The target was a PaaI family thioesterase from Hyphomicrobiales: MNQHEQLADVTGLEFLQQMIDQEILAPMARTLGFRMVEVADGFARFEGRLTEDHFNPAGVGHGGYAATILDSALGCAVQTKLPKGTPYGTVELKVNHIRPILPECGLLTATATAIHVGRRMGTSEGRLVDENGKLLAHGSTTCMIY

The starting antibody Fv, numbered sequentially along each chain, was: VH: EVQLQQSGPELVQPGASVKISCKTSGYTFTDFRMHWVKQSHGKSLEWIGGIRPKNDKTSYKQSFKDKATLTVDKSSSTAYMELNSLTSEDSAVYYCATRHFAYWGQGTLVTVSA VL: DILLTQSPAILSVSPGERVSFSCRASQSIDLSLHWFQQRINGSPRLLIEYASLLFSGIPSRFSGSGSGTDFTLTINSVESEDIADYYCQQLDEDPLTFGSGTKLEIK

A model of the two together, with the target as the first chain:
């Protein structure tokens, strides 16, 4: 996580909201074609669509795509609770893959909510669903707060 | 801001049909299934069915399969539910809901008078 | 069809008390359960999505837990504005289904 790139003059929530307002994508989000669409206190939501560039060799969505979009939502949910100039980094990401991700899943939504954000650690949980709301994956993260 | 604005109350005779509209704004209409839910007075919520605006694919609860017809007009971002052959048991408030039930319309009261 | 059984039908509590609502599914639905609040004359309001994710703008006194078949909504300190009916809903498979609801009353 590129926490050092956060601006010292804004809270984590303010920084992420500015990224949405200015349509700024993090480099990994640009690379994989997903985007942050909403943040609030302890909350983050990302959207993306599967393309053939995201397939594993069996022709279905790579588990890494699901893990990356969830990691983004999970980390940002923690970030929304951080004061000005507070860097953080992911130290654990766990993802359970429930259903294959296929092009017919349509718009994918990753939503995460902070569980706990203390002085040294933050945790969050999240879900990845298809356009019909069917659960595709879920996960959690632990972040170190520096 | 996401808004789902439903058409106004209906007072109808038994055997008639009614068509309820749900006009949407503030999100991409074709990205999410539109759902319809029935709530009879003093009772729980009952899912009627859903429609995918991008391809008109529908799914209905079996008990509503011959009662309700779901359609959409993508050009106006509006969903419709038509209820046919109305009886007093169809008197209820009907809701539209979308984005995995995050957003709901205000409800439409249908009263079927004998 | 997946049956959702909510209990109890009515909860009567004093302001500031902790209250829990139960929802049991007739088969595993993993995490695919939402919780809604419905005040008198109002539309349902999403509180918790996918078992435990607090929806945007919902007060932190609400929380959800559970997976599989047994789910709980908790209000850690009830306020007078929480007087409402509460419903669970599964999104695991069509036909989508709701529980019968639990009415929250303030003593």
């Amino acid at each position: 996580m590129n926490q050092h790139e956060q601006l010292a003059d804004v809270t984590g929530l303010e920084f992420l909201q500015q990224m949405i307002d200015q349509e700024i994508l993090a480099p990994m989000a640009r690379t994989l074609g997903f985007r942050m669409v909403e943040v609030a206190d302890g909350f983050a939501r990302f959207e993306g669509r599967l393309t053939e560039d995201h397939f594993n060799p069996a022709g279905v969505g790579h588990g890494g795509y699901a893990a990356t979009i969830l990691d983004s939502a999970l980390g940002c949910a923690v970030q929304t609770k951080l004061p000005k100039g507070t860097p953080y980094g992911t130290v654990e990401l766990k993802v359970n893959h429930i259903r294959p991700i296929l092009p017919e899943c349509g718009l994918l939504t990753a939503t995460a909510t902070a569980i706990h954000v203390g002085r040294r650690m933050g945790t969050s949980e999240g879900r990845l669903v298809d356009e019909n709301g069917k659960l595709l994956a879920h996960g959690s993260t632990t972040c170190m707060i520096y | 801001e996401v808004q789902l604005q439903q058409s106004g109350p209906e007072l109808v005779q038994p055997g008639a049909s009614v068509k309820i509209s749900c006009k949407t704004s503030g999100y991409t209409f074709t990205d999410f299934r539109m759902h319809w839910v029935k709530q009879s007075h003093g009772k729980s919520l009952e899912w009627i069915g859903g429609i995918r605006p991008k391809n008109d694919k529908t799914s209905y609860k079996q008990s509503f399969k011959d009662k309700a017809t779901l359609t959409v007009d993508k050009s106006s971002s509006t969903a419709y539910m038509e209820l046919n052959s109305l009886t007093s048991e169809d008197s209820a408030v009907y809701y539209c809901a979308t984005r995995h039930f995050a957003y709901w319309g205000q409800g439409t009261l249908v009263t079927v008078s004998a | 069809d997946i049956l959702l059984t909510q209990s109890p039908a009515i909860l009567s509590v004093s302001p500031g008390e902790r209250v829990s609502f139960s929802c049991r599914a007739s088969q595993s639905i993993d995490l695919s359960l939402h919780w809604f609040q419905q005040r008198i004359n109002g539309s349902p309001r999403l509180l918790i999505e996918y078992a435990s994710l607090l929806f945007s703008g919902i007060p932190s006194r609400f929380s959800g837990s559970g997976s599989g078949t047994d789910f709980t909504l908790t209000i850690n300190s009830v306020e007078s504005e929480d007087i409402a009916d509460y419903y669970c809903q599964q999104l695991d498979e069509d036909p989508l289904t709701f529980g019968s609801g639990t009415k929250l009353e303030i003593k």

Every structure described here, like every gain, loss or tie in binding, was computed rather than measured.

## Candidate 1: heavy-chain Arg99

With leucine in place of heavy-chain Arg99, predicted engagement of the target persisted essentially unchanged. This CDR-H3 arginine had formed a salt bridge with target Glu47 while sitting close to the like charge of target Arg45. Leucine only grazed Arg45. Elsewhere, heavy-chain His100 lost a hydrogen bond and the light chain gained some packing. Removing an attraction and a repulsion together may have left the balance even, and the starting design remained the current lead.

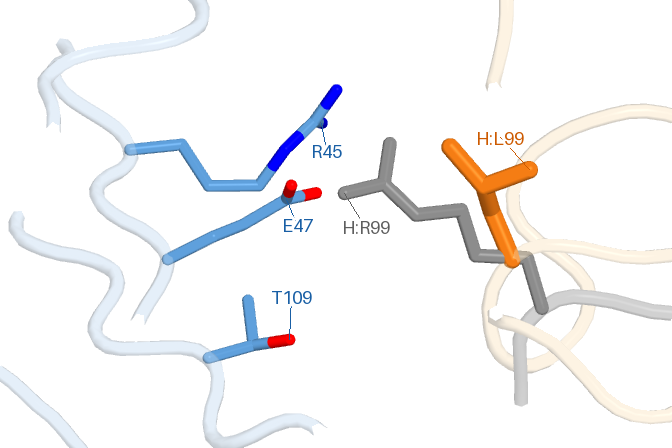
Leucine (orange) in place of heavy-chain Arg99 (gray), with target Arg45, Glu47 and Thr109 (blue). Each close-up shows one of several predicted models, with close polar atoms joined by dashes; some don't hold up in repeat predictions, and the text doesn't count them.

## Candidate 2: light-chain Ser56

Taken alone, isoleucine in place of light-chain Ser56 was predicted to make the antibody bind more tightly than the current lead. The CDR-L2 serine had hydrogen-bonded to target Glu38 and rested against Phe43. Isoleucine gave up that bond but packed against target Glu38, Ala40 and Phe43. Alanine and phenylalanine make this strand surface partly hydrophobic, so covering it was probably worth more than a hydrogen bond that water could also supply. The swap was carried forward.

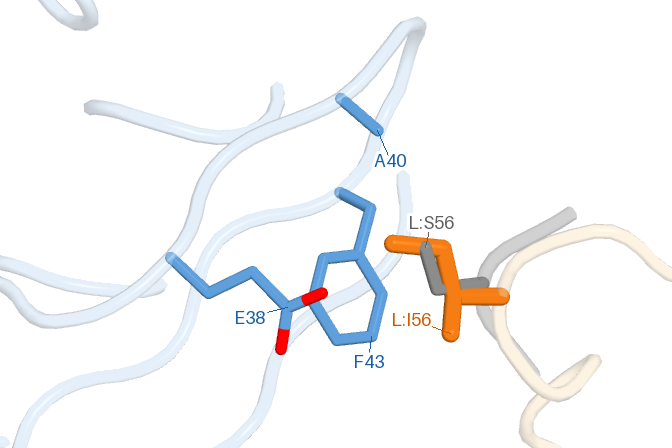
Isoleucine in place of light-chain Ser56, with target Glu38, Ala40 and Phe43.

## Candidate 3: light-chain Leu91

In comparison to the current lead, the candidate carrying lysine in place of light-chain Leu91 showed a large loss of predicted affinity. The CDR-L3 leucine had only brushed target Gly133, and with lysine the complex could not be modelled reliably. So light a contact does not explain the loss, although the leucine may have supported the antibody's own loops. Leucine stayed.

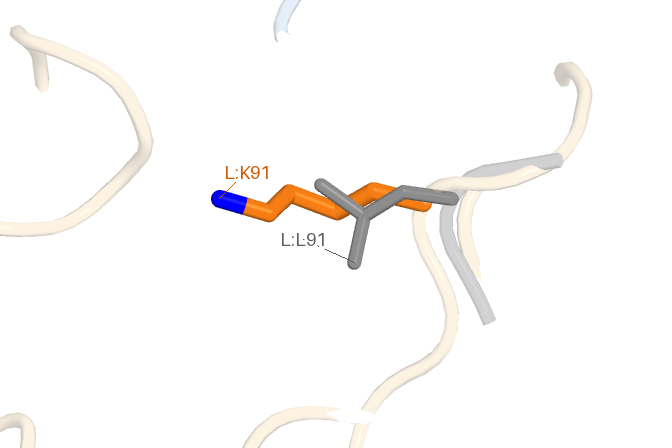
Lysine in place of light-chain Leu91, with no target residue near enough to be drawn.

## Candidate 4: light-chain Asp30

Against the current lead, glutamate in place of light-chain Asp30 roughly tied on computed affinity. The CDR-L1 aspartate had made only glancing contact with target Ile98 and Leu135, whereas the longer glutamate formed a salt bridge with target Arg99. An ion pair between flexible side chains costs both mobility and contact with water, which may have cancelled the attraction. The swap was not kept.

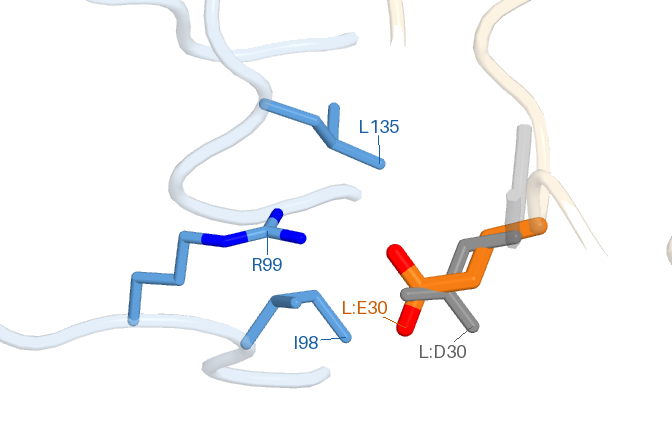
Glutamate in place of light-chain Asp30, with target Ile98, Arg99 and Leu135.

## Candidate 5: heavy-chain Phe32

With histidine in place of heavy-chain Phe32, predicted binding went up. The CDR-H1 phenylalanine had leaned on target Leu107, and histidine preserved that packing while adding a hydrogen bond to target Glu47.

Nearby, heavy-chain Arg33 gained a hydrogen bond to target Asn132 and heavy-chain Arg52 settled against target Glu131, though heavy-chain Lys54 lost its salt bridge to that glutamate and contacts with target Gly133 thinned. A smaller, polar ring probably suited these charged surroundings and let its neighbours adjust. This candidate became the current lead.

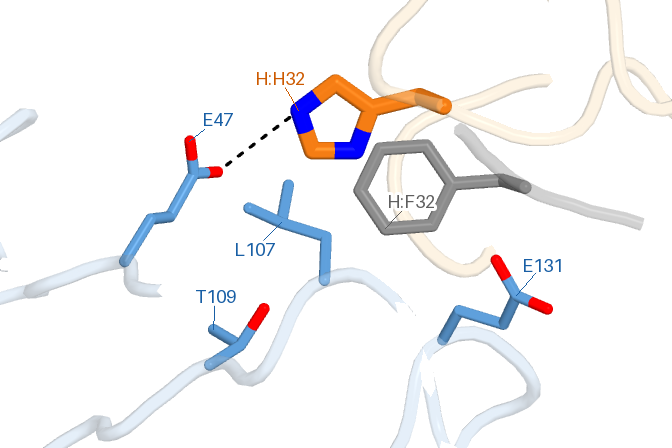
Histidine in place of heavy-chain Phe32, with target Glu47, Leu107, Thr109 and Glu131.

## Candidate 6: light-chain Asp92

The prediction for serine in place of light-chain Asp92 was impaired binding to the target. In the current lead, this CDR-L3 aspartate held target Lys134 through both a salt bridge and a backbone hydrogen bond. Serine, shorter and uncharged, made neither and scarcely reached the lysine. A negative charge seemed useful beside this basic target loop, and the aspartate was retained.

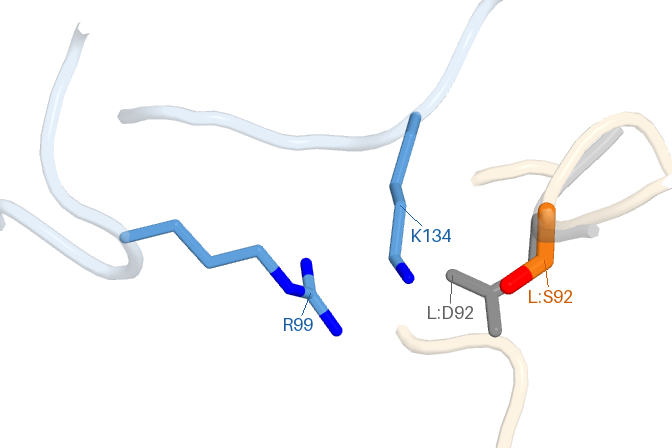
Serine in place of light-chain Asp92, with target Arg99 and Lys134.

## Candidate 7: heavy-chain Arg99

When leucine in place of heavy-chain Arg99 was tried on the updated lead, modelled engagement of the target again stayed about level. Arginine still paired with target Glu47 at the price of lying near target Arg45, while leucine made no lasting contact with the target. The repeated tie suggested that this salt bridge offered little net benefit. Arginine remained.

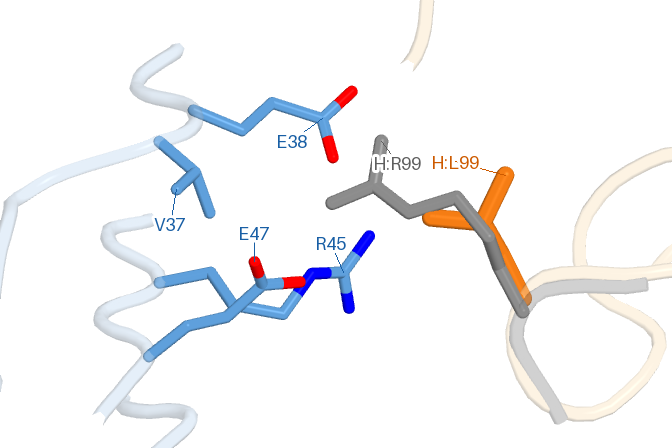
Leucine in place of heavy-chain Arg99, with target Val37, Glu38, Arg45 and Glu47.

## Candidate 8: heavy-chain Asp31

On its own, arginine in place of heavy-chain Asp31 gave a candidate expected to bind far less tightly than the current lead. The CDR-H1 aspartate had formed salt bridges with target Arg35 and Arg49, despite lying near target Glu47. Arginine reversed the pattern, pairing with Glu47 but losing the original bridges and facing the positive charge of Arg35. Packing against target Leu107 survived, while light-chain Tyr50 slipped off target Gly133. The target's arginines apparently mattered most in this mixed patch, and the swap was dropped.

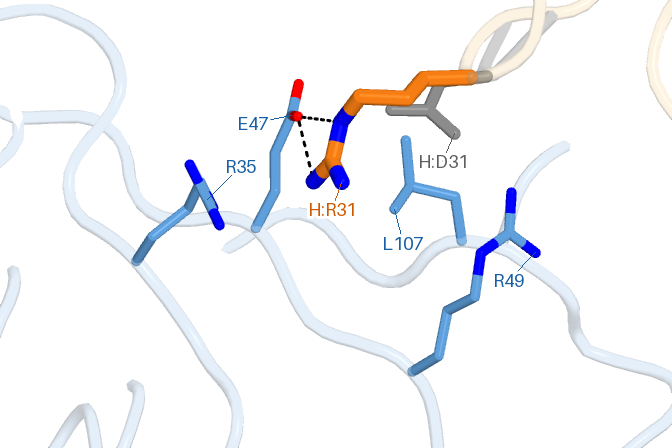
Arginine in place of heavy-chain Asp31, with target Arg35, Glu47, Arg49 and Leu107.

## Candidate 9: light-chain Leu53

Compared with the current lead, the antibody with histidine in place of light-chain Leu53 showed a steep loss of computed affinity. The CDR-L2 leucine had nestled among Thr111, Thr113, Glu125 and Arg127 on the target's strands. No dependable arrangement emerged for the histidine candidate, so its contacts were unknown. Even polar residues offer carbon surfaces for packing, and leucine plausibly fitted these better than a flat, polar ring could. Leucine was kept.

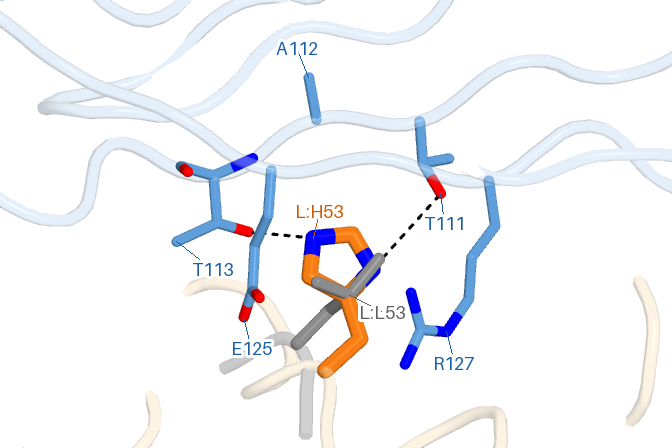
Histidine in place of light-chain Leu53, with target Thr111, Thr113, Glu125 and Arg127.

## Candidate 10: light-chain Leu91

Against the current lead, threonine in place of light-chain Leu91 lost heavily on predicted affinity. Leucine by now packed against target Gly133, which threonine only skimmed. Light-chain Tyr50 regained a hydrogen bond to that glycine's backbone, but heavy-chain Arg33 lost its bond to target Asn132, heavy-chain Arg52 its packing against target Glu131, and light-chain Asp30 a salt bridge with target Arg99.

Since both lysine and threonine fared badly, leucine's hydrophobic bulk may have helped position loops from both chains. The current lead stood.

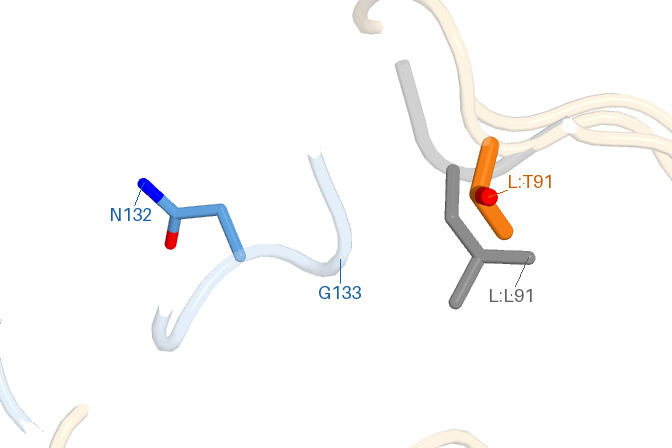
Threonine in place of light-chain Leu91, with target Asn132 and Gly133.

## Candidate 11: light-chain Ser52

With tyrosine in place of light-chain Ser52, modelled binding went down sharply. The small CDR-L2 serine had hydrogen-bonded to target Arg127, whereas the tyrosine candidate could not be placed on the target with any certainty. Tyrosine also carries a hydroxyl, but at the far end of a bulky ring, for which there was probably no room so close to the target's strands. The swap was discarded.

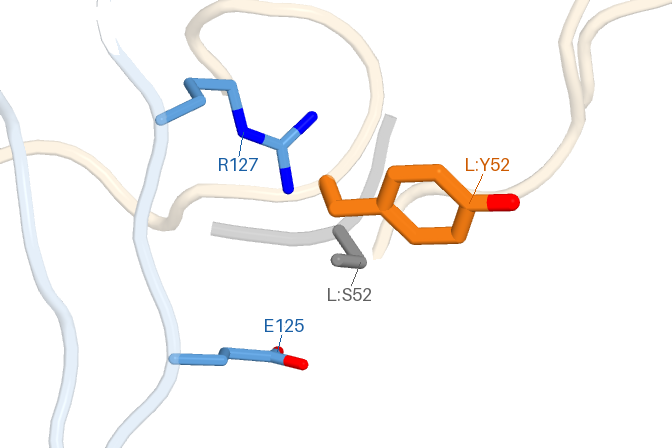
Tyrosine in place of light-chain Ser52, with target Glu125 and Arg127.

## Candidate 12: heavy-chain Arg33

For glutamate in place of heavy-chain Arg33, the computed result was improved binding. The CDR-H1 arginine had hydrogen-bonded to target Asn132. Glutamate did so too, while also packing against it and adding a backbone hydrogen bond to target Glu131. Heavy-chain Arg52 and His100 gained bonds to the target backbone at Glu104 and Asp130, respectively, although heavy-chain His32 and Tyr103 lost theirs to target Glu47 and Glu38.

An acid near target Glu131 might look unfavourable, but removing a bulky positive side chain may have let neighbours such as heavy-chain Arg52 sit better. The swap joined the current lead.

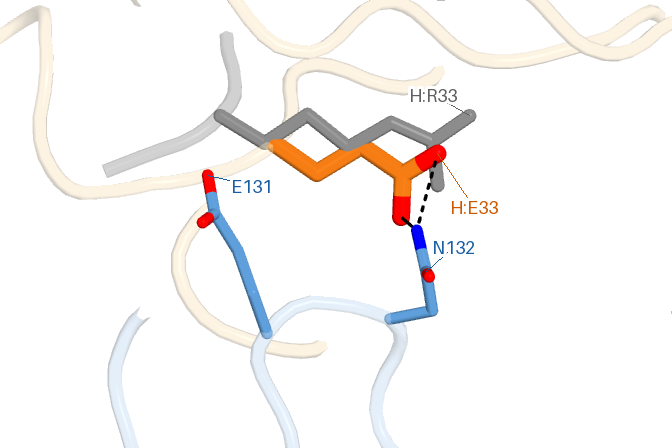
Glutamate in place of heavy-chain Arg33, with target Glu131 and Asn132.

## Candidate 13: light-chain Leu54

With phenylalanine in place of light-chain Leu54, predicted engagement of the target held roughly steady. The CDR-L2 leucine had lain just within reach of target Phe43 and Thr113, and the larger ring packed against target Gly42 and Thr113. The contacts did not reveal why this closer fit brought no gain. The swap was left behind.

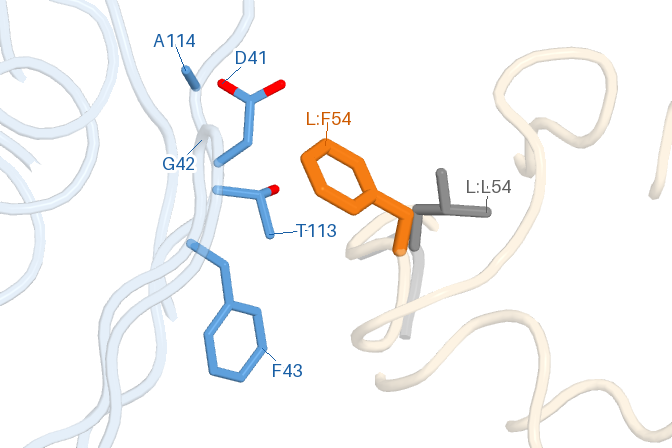
Phenylalanine in place of light-chain Leu54, with target Gly42, Phe43 and Thr113.

## Candidate 14: heavy-chain His32

Taken alone, phenylalanine in place of heavy-chain His32, a return to the starting residue, was predicted to loosen binding relative to the current lead. Histidine now made only faint contact with target Glu47, Leu107 and Glu131. Phenylalanine packed against Leu107, but heavy-chain Glu33 lost its hydrogen bonds to target Glu131 and Asn132, and heavy-chain Arg52 stopped packing against Glu131. Histidine's advantage had outlasted its own bond to Glu47, so it probably lay in accommodating these neighbours. Histidine stayed.

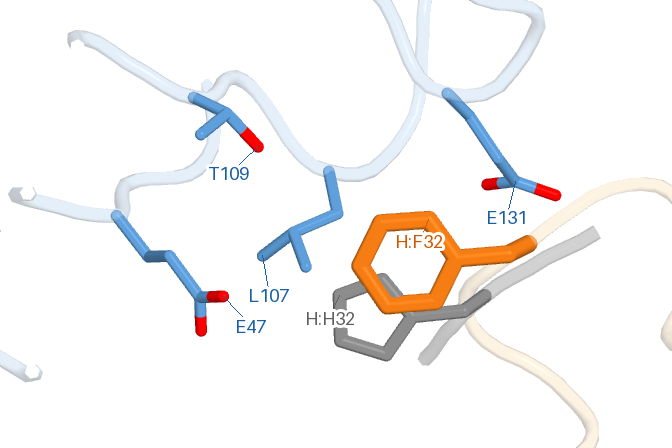
Phenylalanine in place of heavy-chain His32, with target Glu47, Leu107, Thr109 and Glu131.

## Candidate 15: heavy-chain Glu33

In comparison to the current lead, the candidate with tyrosine in place of heavy-chain Glu33 showed little change in predicted affinity. Tyrosine exchanged glutamate's hydrogen bonds for packing against target Glu131 and Asn132. Heavy-chain Arg52 lost its bonds to target Glu104 and Asn132 and came near the like charge of target Arg49.

The ring's packing may have offset those costs. The tie also suggested that the earlier gain here owed more to removing arginine than to adding a negative charge. Glutamate was retained.

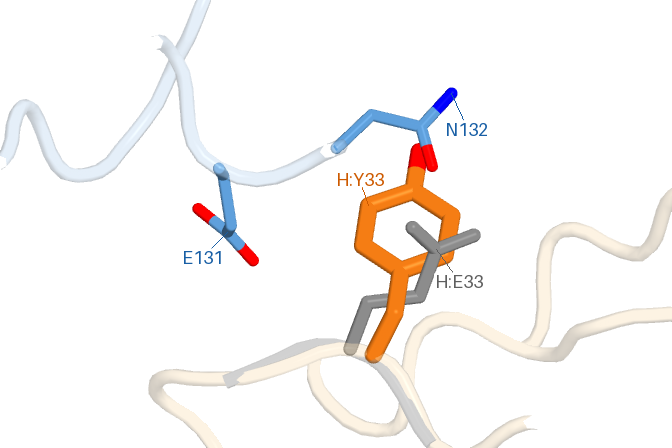
Tyrosine in place of heavy-chain Glu33, with target Glu131 and Asn132.

## Candidate 16: heavy-chain Arg52

Against the current lead, asparagine in place of heavy-chain Arg52 lost by a wide margin on modelled affinity. The CDR-H2 arginine had packed against target Glu131, formed a salt bridge with it, and hydrogen-bonded to target Asn132 and the backbone of Glu104. Asparagine offered only a hydrogen bond to Glu131. Heavy-chain Glu33 also lost its hold on that loop, although heavy-chain His100 gained packing there. Arginine's reach and charge probably held this network together, and the swap was rejected.

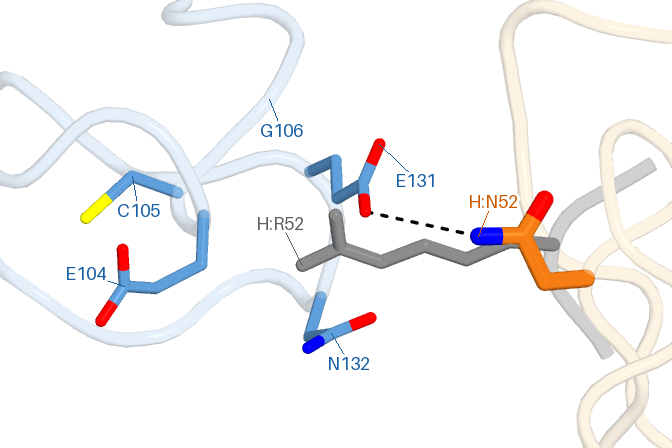
Asparagine in place of heavy-chain Arg52, with target Glu104, Glu131 and Asn132.

## The final design

The best design was candidate 12, with isoleucine in place of light-chain Ser56, histidine in place of heavy-chain Phe32 and glutamate in place of heavy-chain Arg33. It was predicted to bind far better than the starting antibody.

Its sequence was: VH: EVQLQQSGPELVQPGASVKISCKTSGYTFTDHEMHWVKQSHGKSLEWIGGIRPKNDKTSYKQSFKDKATLTVDKSSSTAYMELNSLTSEDSAVYYCATRHFAYWGQGTLVTVSA VL: DILLTQSPAILSVSPGERVSFSCRASQSIDLSLHWFQQRINGSPRLLIEYASLLFIGIPSRFSGSGSGTDFTLTINSVESEDIADYYCQQLDEDPLTFGSGTKLEIK

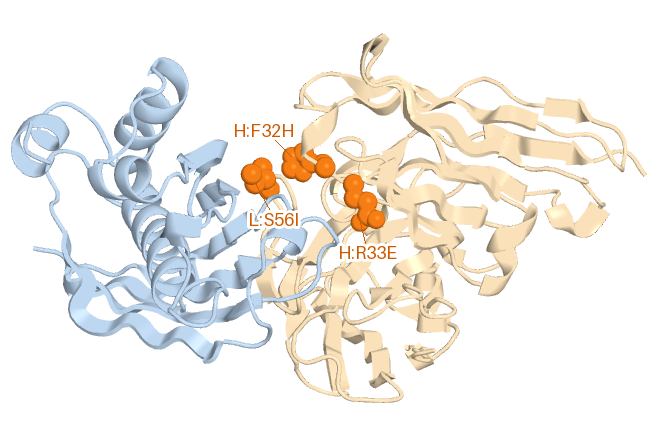
The whole final complex, with the target pale blue, the antibody pale orange and the side chains that differ from the start as orange spheres.

## What this target wants from a binder

Along the target's strands, the predictions favoured a closely fitting CDR-L2: a small hydrogen-bonding residue at light-chain position 52, leucine at 53, and a branched hydrophobic residue at 56 over target Ala40 and Phe43. Light-chain Leu31 and Tyr50 and heavy-chain His100 also carried contacts but were never varied.

Around the target loop from Glu131 to Lys134, they favoured arginine at heavy-chain position 52, supported by histidine at 32 and glutamate or tyrosine at 33, together with light-chain Leu91. Acidic side chains were preferred at heavy-chain position 31, facing target Arg49, and at light-chain position 92, near target Arg99 and Lys134.

The predictions argued against arginine at heavy-chain positions 31 and 33, a short neutral residue at heavy-chain 52, a bulky ring at light-chain 52, and polar replacements for light-chain Leu53 or Leu91. An extra salt bridge or added packing did not always raise computed affinity, so each swap is best judged together with its effects on neighbouring contacts.